Scientist: A glutamate at the start of a helix, cradled by an antibody loop, stands out in this site on a DUF3791 domain-containing protein from Clostridium. The binder is an Fv, numbered sequentially along each chain.

The target is: MCIEDNIIQLQVIMSSYLITRWRITPKTFIEKDEKYNILRYIRLCYEPFHLTGEEGIAEDIEEFIRERGGDI

The starting design is: VH: EVQLLESGGGLVQPGGSLRLSCAASGFTFSRYNMAWVRQAPGKGLEWVSRIFSVVGLTHYADSVKGRFTISRDNSKNTLYLQMNSLRAEDTAVYYCAGKGYIKEIIGGEIIWILKDHWGQGTLVTVSS VL: DIQMTQSPSSLSASVGDRVTITCRASQSVSSGLAWYQQKPGKAPKLLIYKASTLQTGVPSRFSGSGSGTEFSLTISGLQPDDFATYYCQQSLNFTHTFGQGTKVEIK

This is the structural model for those sequences.
């Protein structure tokens, strides 16, 4: 088992969680990811993120998006 | 005060079943990933299983796959371990543990702090 | 399924000594390694995570080093409170395996 599989699994977990949390469609999530690089951010933060629950990760991601001028 | 309190341990025959519970208080349970860790008498720690806080994705040690099921109920602040087809080598103290990075603001800066909470364990004895 | 091997299995030391415990992973775990202290009848206590980051409230005489497959826990100036069993745990993936433990005893 390689680390890439774990990173992808975390990206999948968070995509599913954020779609529900933000009350959006998968298509809208893809559009937000294309704009803000959400999945790449999750990859870069894998080490702290995979130890904590989804709510804390989501709050971090939301702050990341806001710092780049985005809105949820 | 943070507290994790395990219950449901006891004596069971091989092939039997037990359900462990872990009651959580003093922290926001739904923000933590939870785990079971066991320790056989006189032996080292063995990680058993973990569960994500909301999505509920689970992972198991090879020694318990197919026999044990971890679950949680965030509305009751409770973690569970269903143990089936028990064997003598499952005899151990079972600890409930919670881990998460929590954002705090200290001195005007955002700092991620690792929280690590453990219960005191419940004994499971599998014996004829 | 990453195996963690600690050495030594036990050691005897005196107050004030410097002791080093090693942990070897069967494959690279990058910096995803933690150290725990456990005293008889008690739950484990986290000392170090991310290989070298000291947990809040842990004395600075504890330090961790290493990456990849080889890691060390060092206690500089051993105190009476430090006689315990120490475990490494890899936490790079989702299956957080422990080493077998190292017992530190008073000489």

How do they meet?

Colleague: That glutamate, target E54, hydrogen-bonds to CDR-H2, while CDR-H3 and CDR-L3 meet the target loop from Y46 to G53. All structures and binding outcomes here are computed, and no experiment supports them. Binder residues carry VH or VL, and the rest are the target's.

Scientist: Taking the best design so far as the parent, what does VH K103R do?

Colleague: Predicted affinity holds about level, so the parent stays. The CDR-H3 lysine forms a salt bridge with target E63, whereas arginine keeps the charge but finds no stable partner. VH W112 picks up target E59, which may compensate.

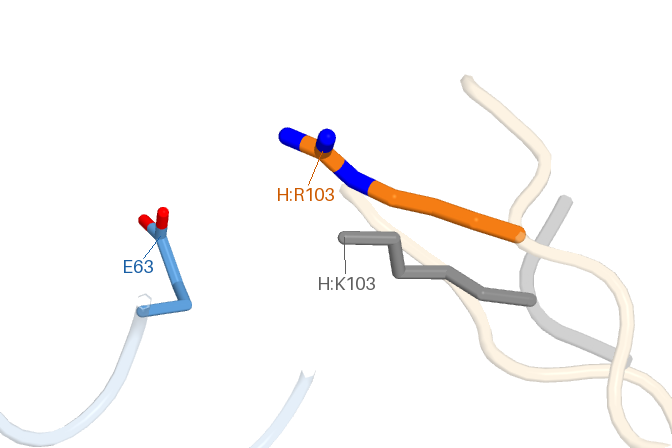
VH K103R beside target E63, with the old side chain gray, the new one orange and target residues blue. Throughout, dashed lines are the polar contacts of just the one model drawn; the text follows the consensus of the predictions, so the two can differ.

Scientist: What about a candidate combining VH F52Y and K103D with VL S31Y and N93H?

Colleague: Computed binding goes down, and none is kept. VH Y52 adds a hydrogen bond to the target H50 backbone, VL H93 bonds to N6, and VL position 31 still only grazes E47. However, VH D103 loses the bridge to E63. An acid near that acidic helix may outweigh the gains, but the substitutions can't be judged separately.

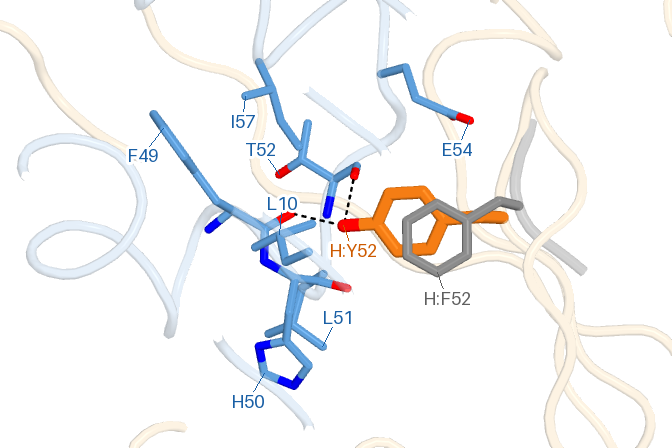
VH F52Y among target L10, H50, T52 and E54.

Scientist: And VH K103Y together with VH W112T?

Colleague: That candidate is far less likely to bind, by the model. In the parent, the lysine pairs with target E63 and the tryptophan lies against D60. Removing both a charge and a broad ring may unseat CDR-H3, though the new complex is too uncertain for its contacts to be read.

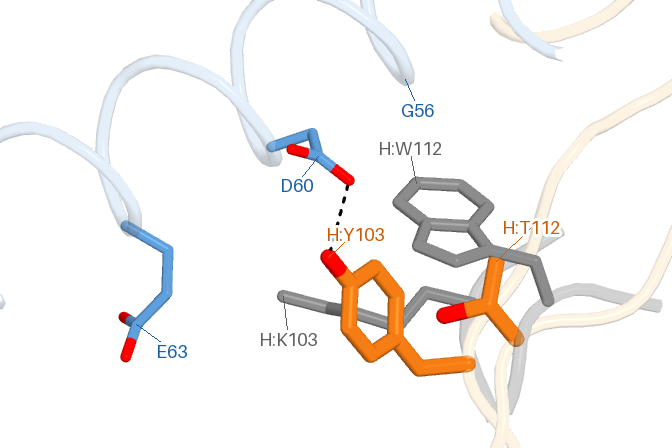
VH K103Y and W112T with target G56, D60 and E63.

Scientist: How does VH L57I fare in CDR-H2?

Colleague: Computed binding is essentially unchanged, and leucine stays. It touches target Q9 and I13, while isoleucine, branching closer to the backbone, reaches only I13. That Q9 contact seems to matter little.

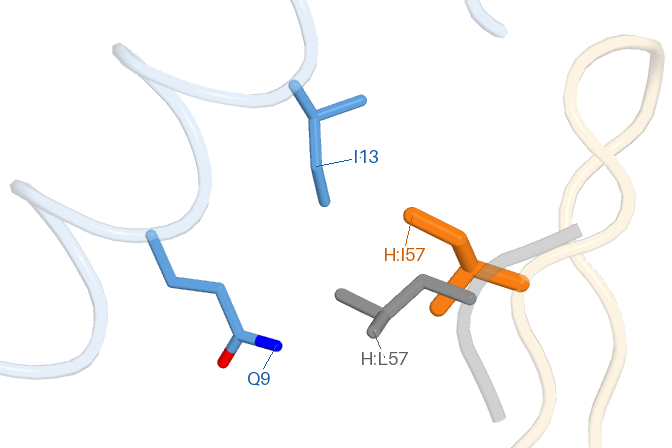
VH L57I next to target Q9 and I13.

Scientist: What happens with VH R31L in CDR-H1?

Colleague: Predicted affinity falls. Leucine preserves the backbone hydrogen bond to target G53 and still rests against E55, but it cannot replace arginine's salt bridges to E55 and E59. Positive charge is probably what this acidic patch rewards.

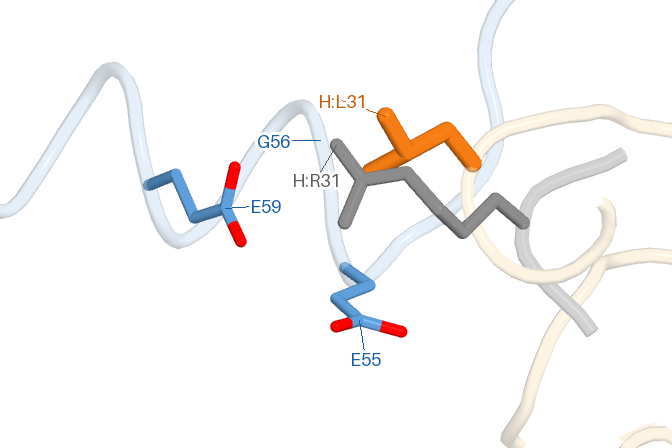
VH R31L with target E55, G56 and E59.

Scientist: And VH F52L?

Colleague: The modelled interface deteriorates. This CDR-H2 phenylalanine spans target L10, I13 and E54. Leucine no longer reaches L10, and VH L57 slips off Q9. A smaller side chain apparently fills this space less well than the ring.

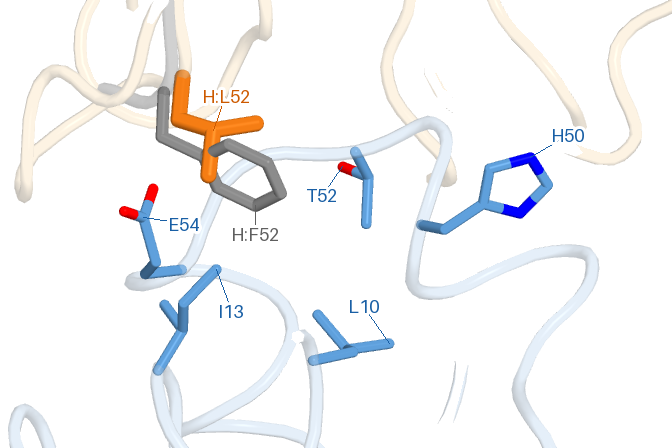
VH F52L facing target L10, I13 and E54.

Scientist: What does VH N33H do in CDR-H1?

Colleague: Predicted affinity rises, making this the new parent. Asparagine touches target T52 and hydrogen-bonds to its backbone. Histidine gives up that bond here but lies against both L51 and T52, while VH Y101 gains a hydrogen bond to E47. Broader coverage of the target loop is a plausible reason.

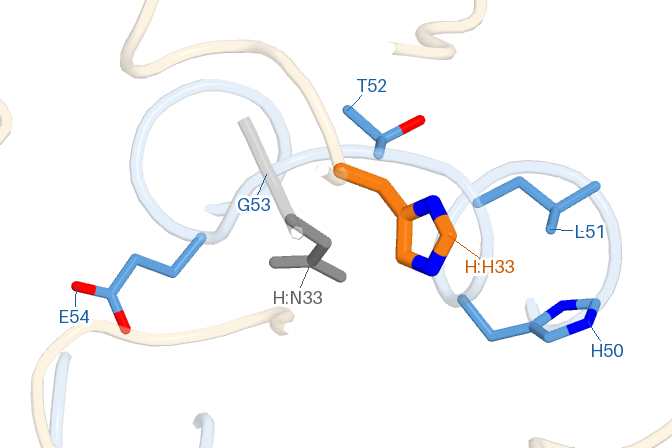
VH N33H alongside the target stretch from H50 to E54.

Scientist: Over in CDR-L3, how about VL S91L?

Colleague: Computed binding goes up, and the leucine is carried forward. Both residues hydrogen-bond to target H50 through their backbone, so the contacts don't explain the gain. Leucine may offer nearby target L51 a more hydrophobic neighbor.

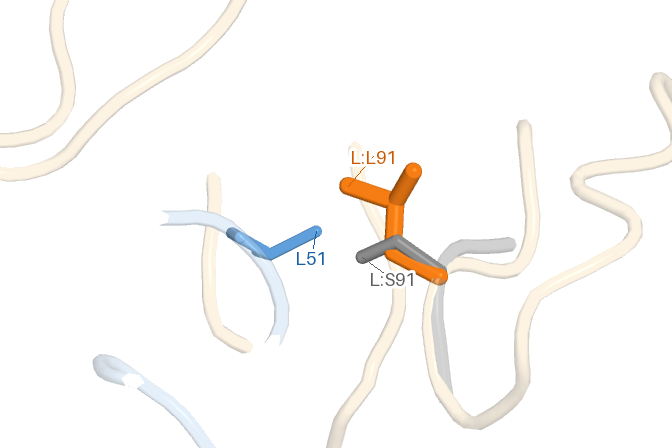
VL S91L near target L51.

Scientist: What comes of VH G100Y?

Colleague: Predicted affinity hardly moves, so glycine remains. It only brushes target L51 and T52, whereas tyrosine settles against T52, and the VL N93 backbone gains a bond to H50. Meanwhile VH Y101 loses E47, and VH K103 loses its bridge to E63. Extra bulk in CDR-H3 seems to trade some contacts for others.

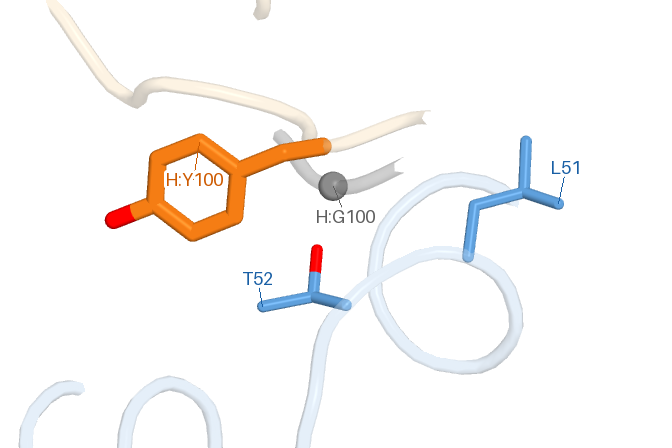
VH G100Y beside target L51 and T52.

Scientist: And VH L114K, further along that loop?

Colleague: Predicted affinity decreases sharply. Either side chain makes only glancing contact with target L51, yet VH H33 loses G53, VH V54 loses its packing against E54, and VH K103 loses E63. Such scattered effects suggest that leucine supports the shape of the binding surface from a spot that tolerates charge poorly.

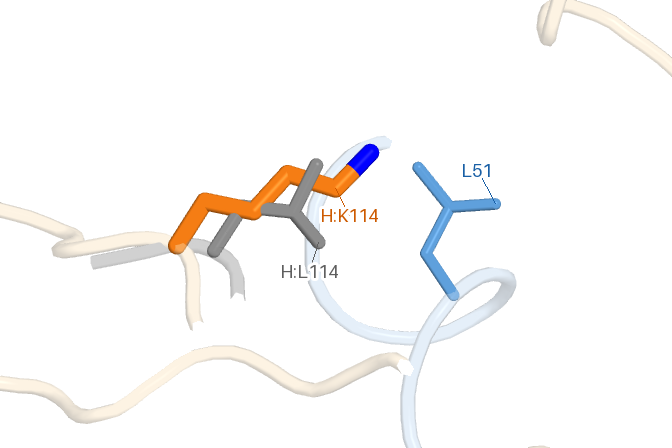
VH L114K with target L51.

Scientist: What does VH K103R do on the current parent?

Colleague: This time computed binding goes down. Lysine now bridges both target D60 and E63, and arginine holds only D60. Arginine misses E63 in both backgrounds, so lysine's geometry may fit better, with the cost of the swap depending on the surrounding interface.

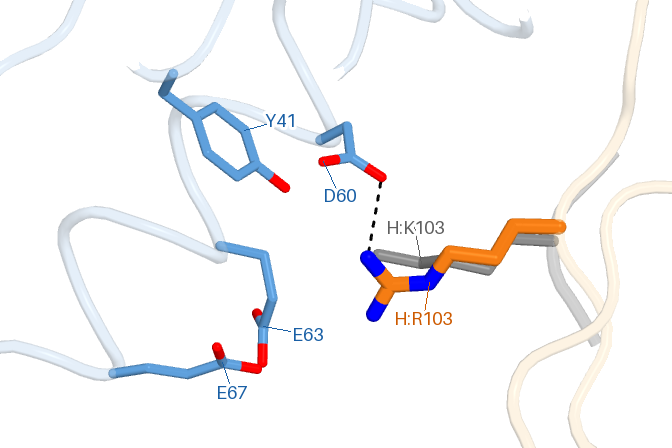
VH K103R among target Y41, D60, E63 and E67.

Scientist: How does the pair VH Y32I and Y101N turn out?

Colleague: The modelled interface improves, and both enter the parent. VH position 32 has no lasting target contact either way. At VH 101, tyrosine bonds to E47 and T52 and lies against P48 and L51. Asparagine drops E47 but hydrogen-bonds to the backbones of P48 and L51. VH W112 also gains T52, and VH V55 gains Y17. A closer fit to the loop may help, as may an indirect effect of VH I32, and neither substitution is tested alone.

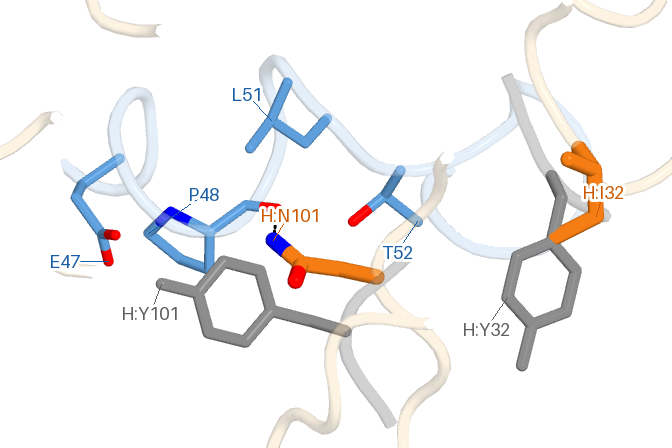
VH Y101N and Y32I with target E47, P48, L51 and T52.

Scientist: What about VL F94N?

Colleague: By the model, this candidate is less likely to bind. The CDR-L3 phenylalanine nestles against target N6, Q9 and H50. Asparagine hydrogen-bonds to N6 and Q9 but leaves H50. Even with further hydrogen bonds appearing elsewhere, polar contacts don't seem to repay the loss of the ring's surface.

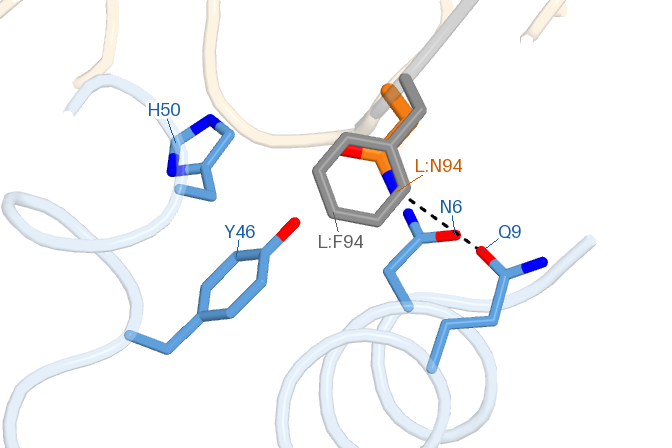
VL F94N amid target N6, Q9, Y46 and H50.

Scientist: Suppose VH V55I and N101Y come with VL L92W and N93Y?

Colleague: Predicted affinity increases, and this becomes the parent. VL W92 keeps target I3 and the backbone bond to Y46, and exchanges a bond to H50 for packing across Y46, E47 and H50. VL Y93 touches I3 as well as M1, which VL I2 and Q27 now also meet. VH I55 retains valine's contacts with I13, Y17 and E54. The restored VH Y101 lies against P48 instead of bonding to it, and keeps the backbone bond to L51. Wider aromatic coverage by CDR-L3 is a reasonable explanation, but the credit belongs to the group.

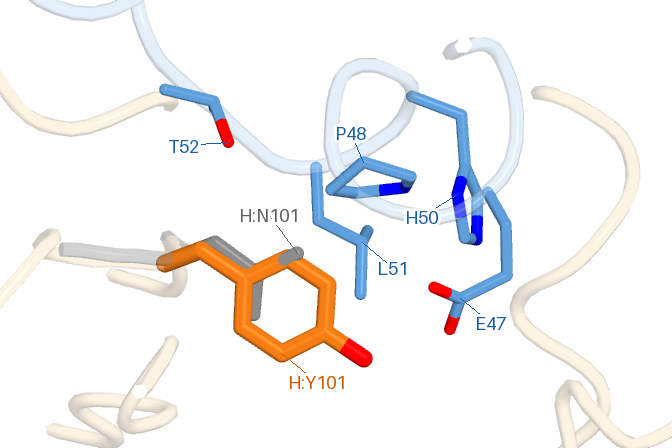
VH N101Y against target E47, P48, H50, L51 and T52.

Scientist: And VH G56M with VH Y101W?

Colleague: Computed binding goes down steeply, so the parent stands. The CDR-H2 glycine skims target E54, while methionine finds no consistent partner. Tryptophan keeps P48 and L51 but loses T52 and the backbone bond to L51. Despite some gains elsewhere, VH W112 comes off T52 and D60, and VL W92 off H50. The larger ring may crowd the loop, or CDR-H2 may need glycine's flexibility.

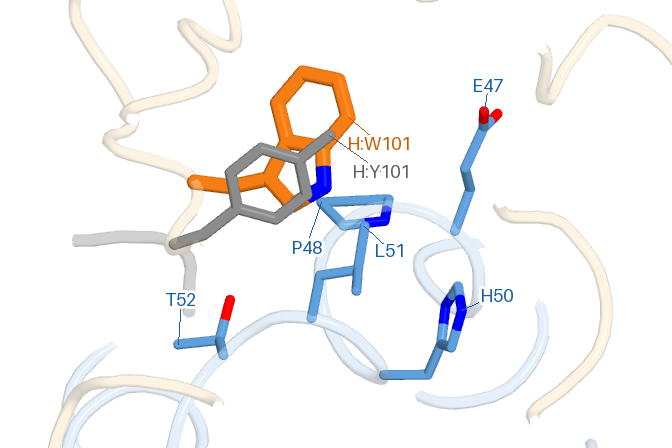
VH Y101W with target E47, P48, H50, L51 and T52.

Scientist: Which design is best overall?

Colleague: The one carrying VH Y32I, N33H and V55I with VL S91L, L92W and N93Y. Its predicted binding is far better than the starting design's, and its interface is modelled with confidence.

Its sequence is: VH: EVQLLESGGGLVQPGGSLRLSCAASGFTFSRIHMAWVRQAPGKGLEWVSRIFSVIGLTHYADSVKGRFTISRDNSKNTLYLQMNSLRAEDTAVYYCAGKGYIKEIIGGEIIWILKDHWGQGTLVTVSS VL: DIQMTQSPSSLSASVGDRVTITCRASQSVSSGLAWYQQKPGKAPKLLIYKASTLQTGVPSRFSGSGSGTEFSLTISGLQPDDFATYYCQQLWYFTHTFGQGTKVEIK

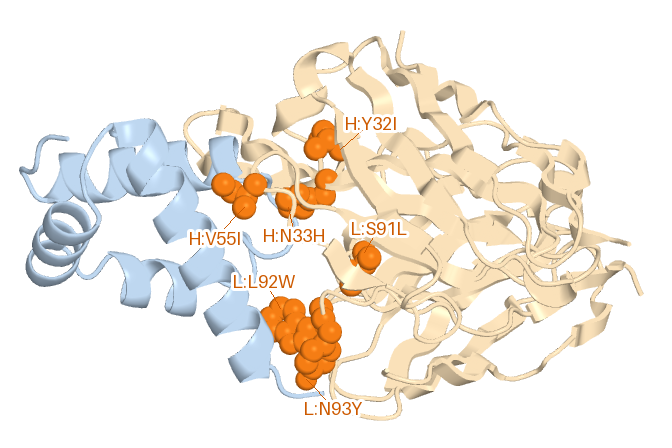
The whole final complex, with the target pale blue, the binder pale orange and side chains that differ from the start as orange spheres.

Scientist: So what does this target want from a binder?

Colleague: The predictions favor positive charge along the acidic helix, with VH R31 at target E55 and E59, and VH K103 at D60 and E63. Target E54 is held by hydrogen bonds from VH 53 to 55, with phenylalanine preferred over leucine at VH 52 and aliphatic side chains covering I13 and Y17.

The target loop suits close packing from VH H33, VH W112 and VL L91, plus a residue at VH 101 that keeps its backbone bonded to the loop, as tyrosine and asparagine do. Aromatic rings at VL 92 to 94 cover the target's N-terminal end, Y46 and H50.

The predictions argue against removing those positive charges, trading the ring of VL F94 for a small polar group, or putting lysine at VH 114. Tryptophan at VH 101 combined with methionine at VH 56 is also best avoided.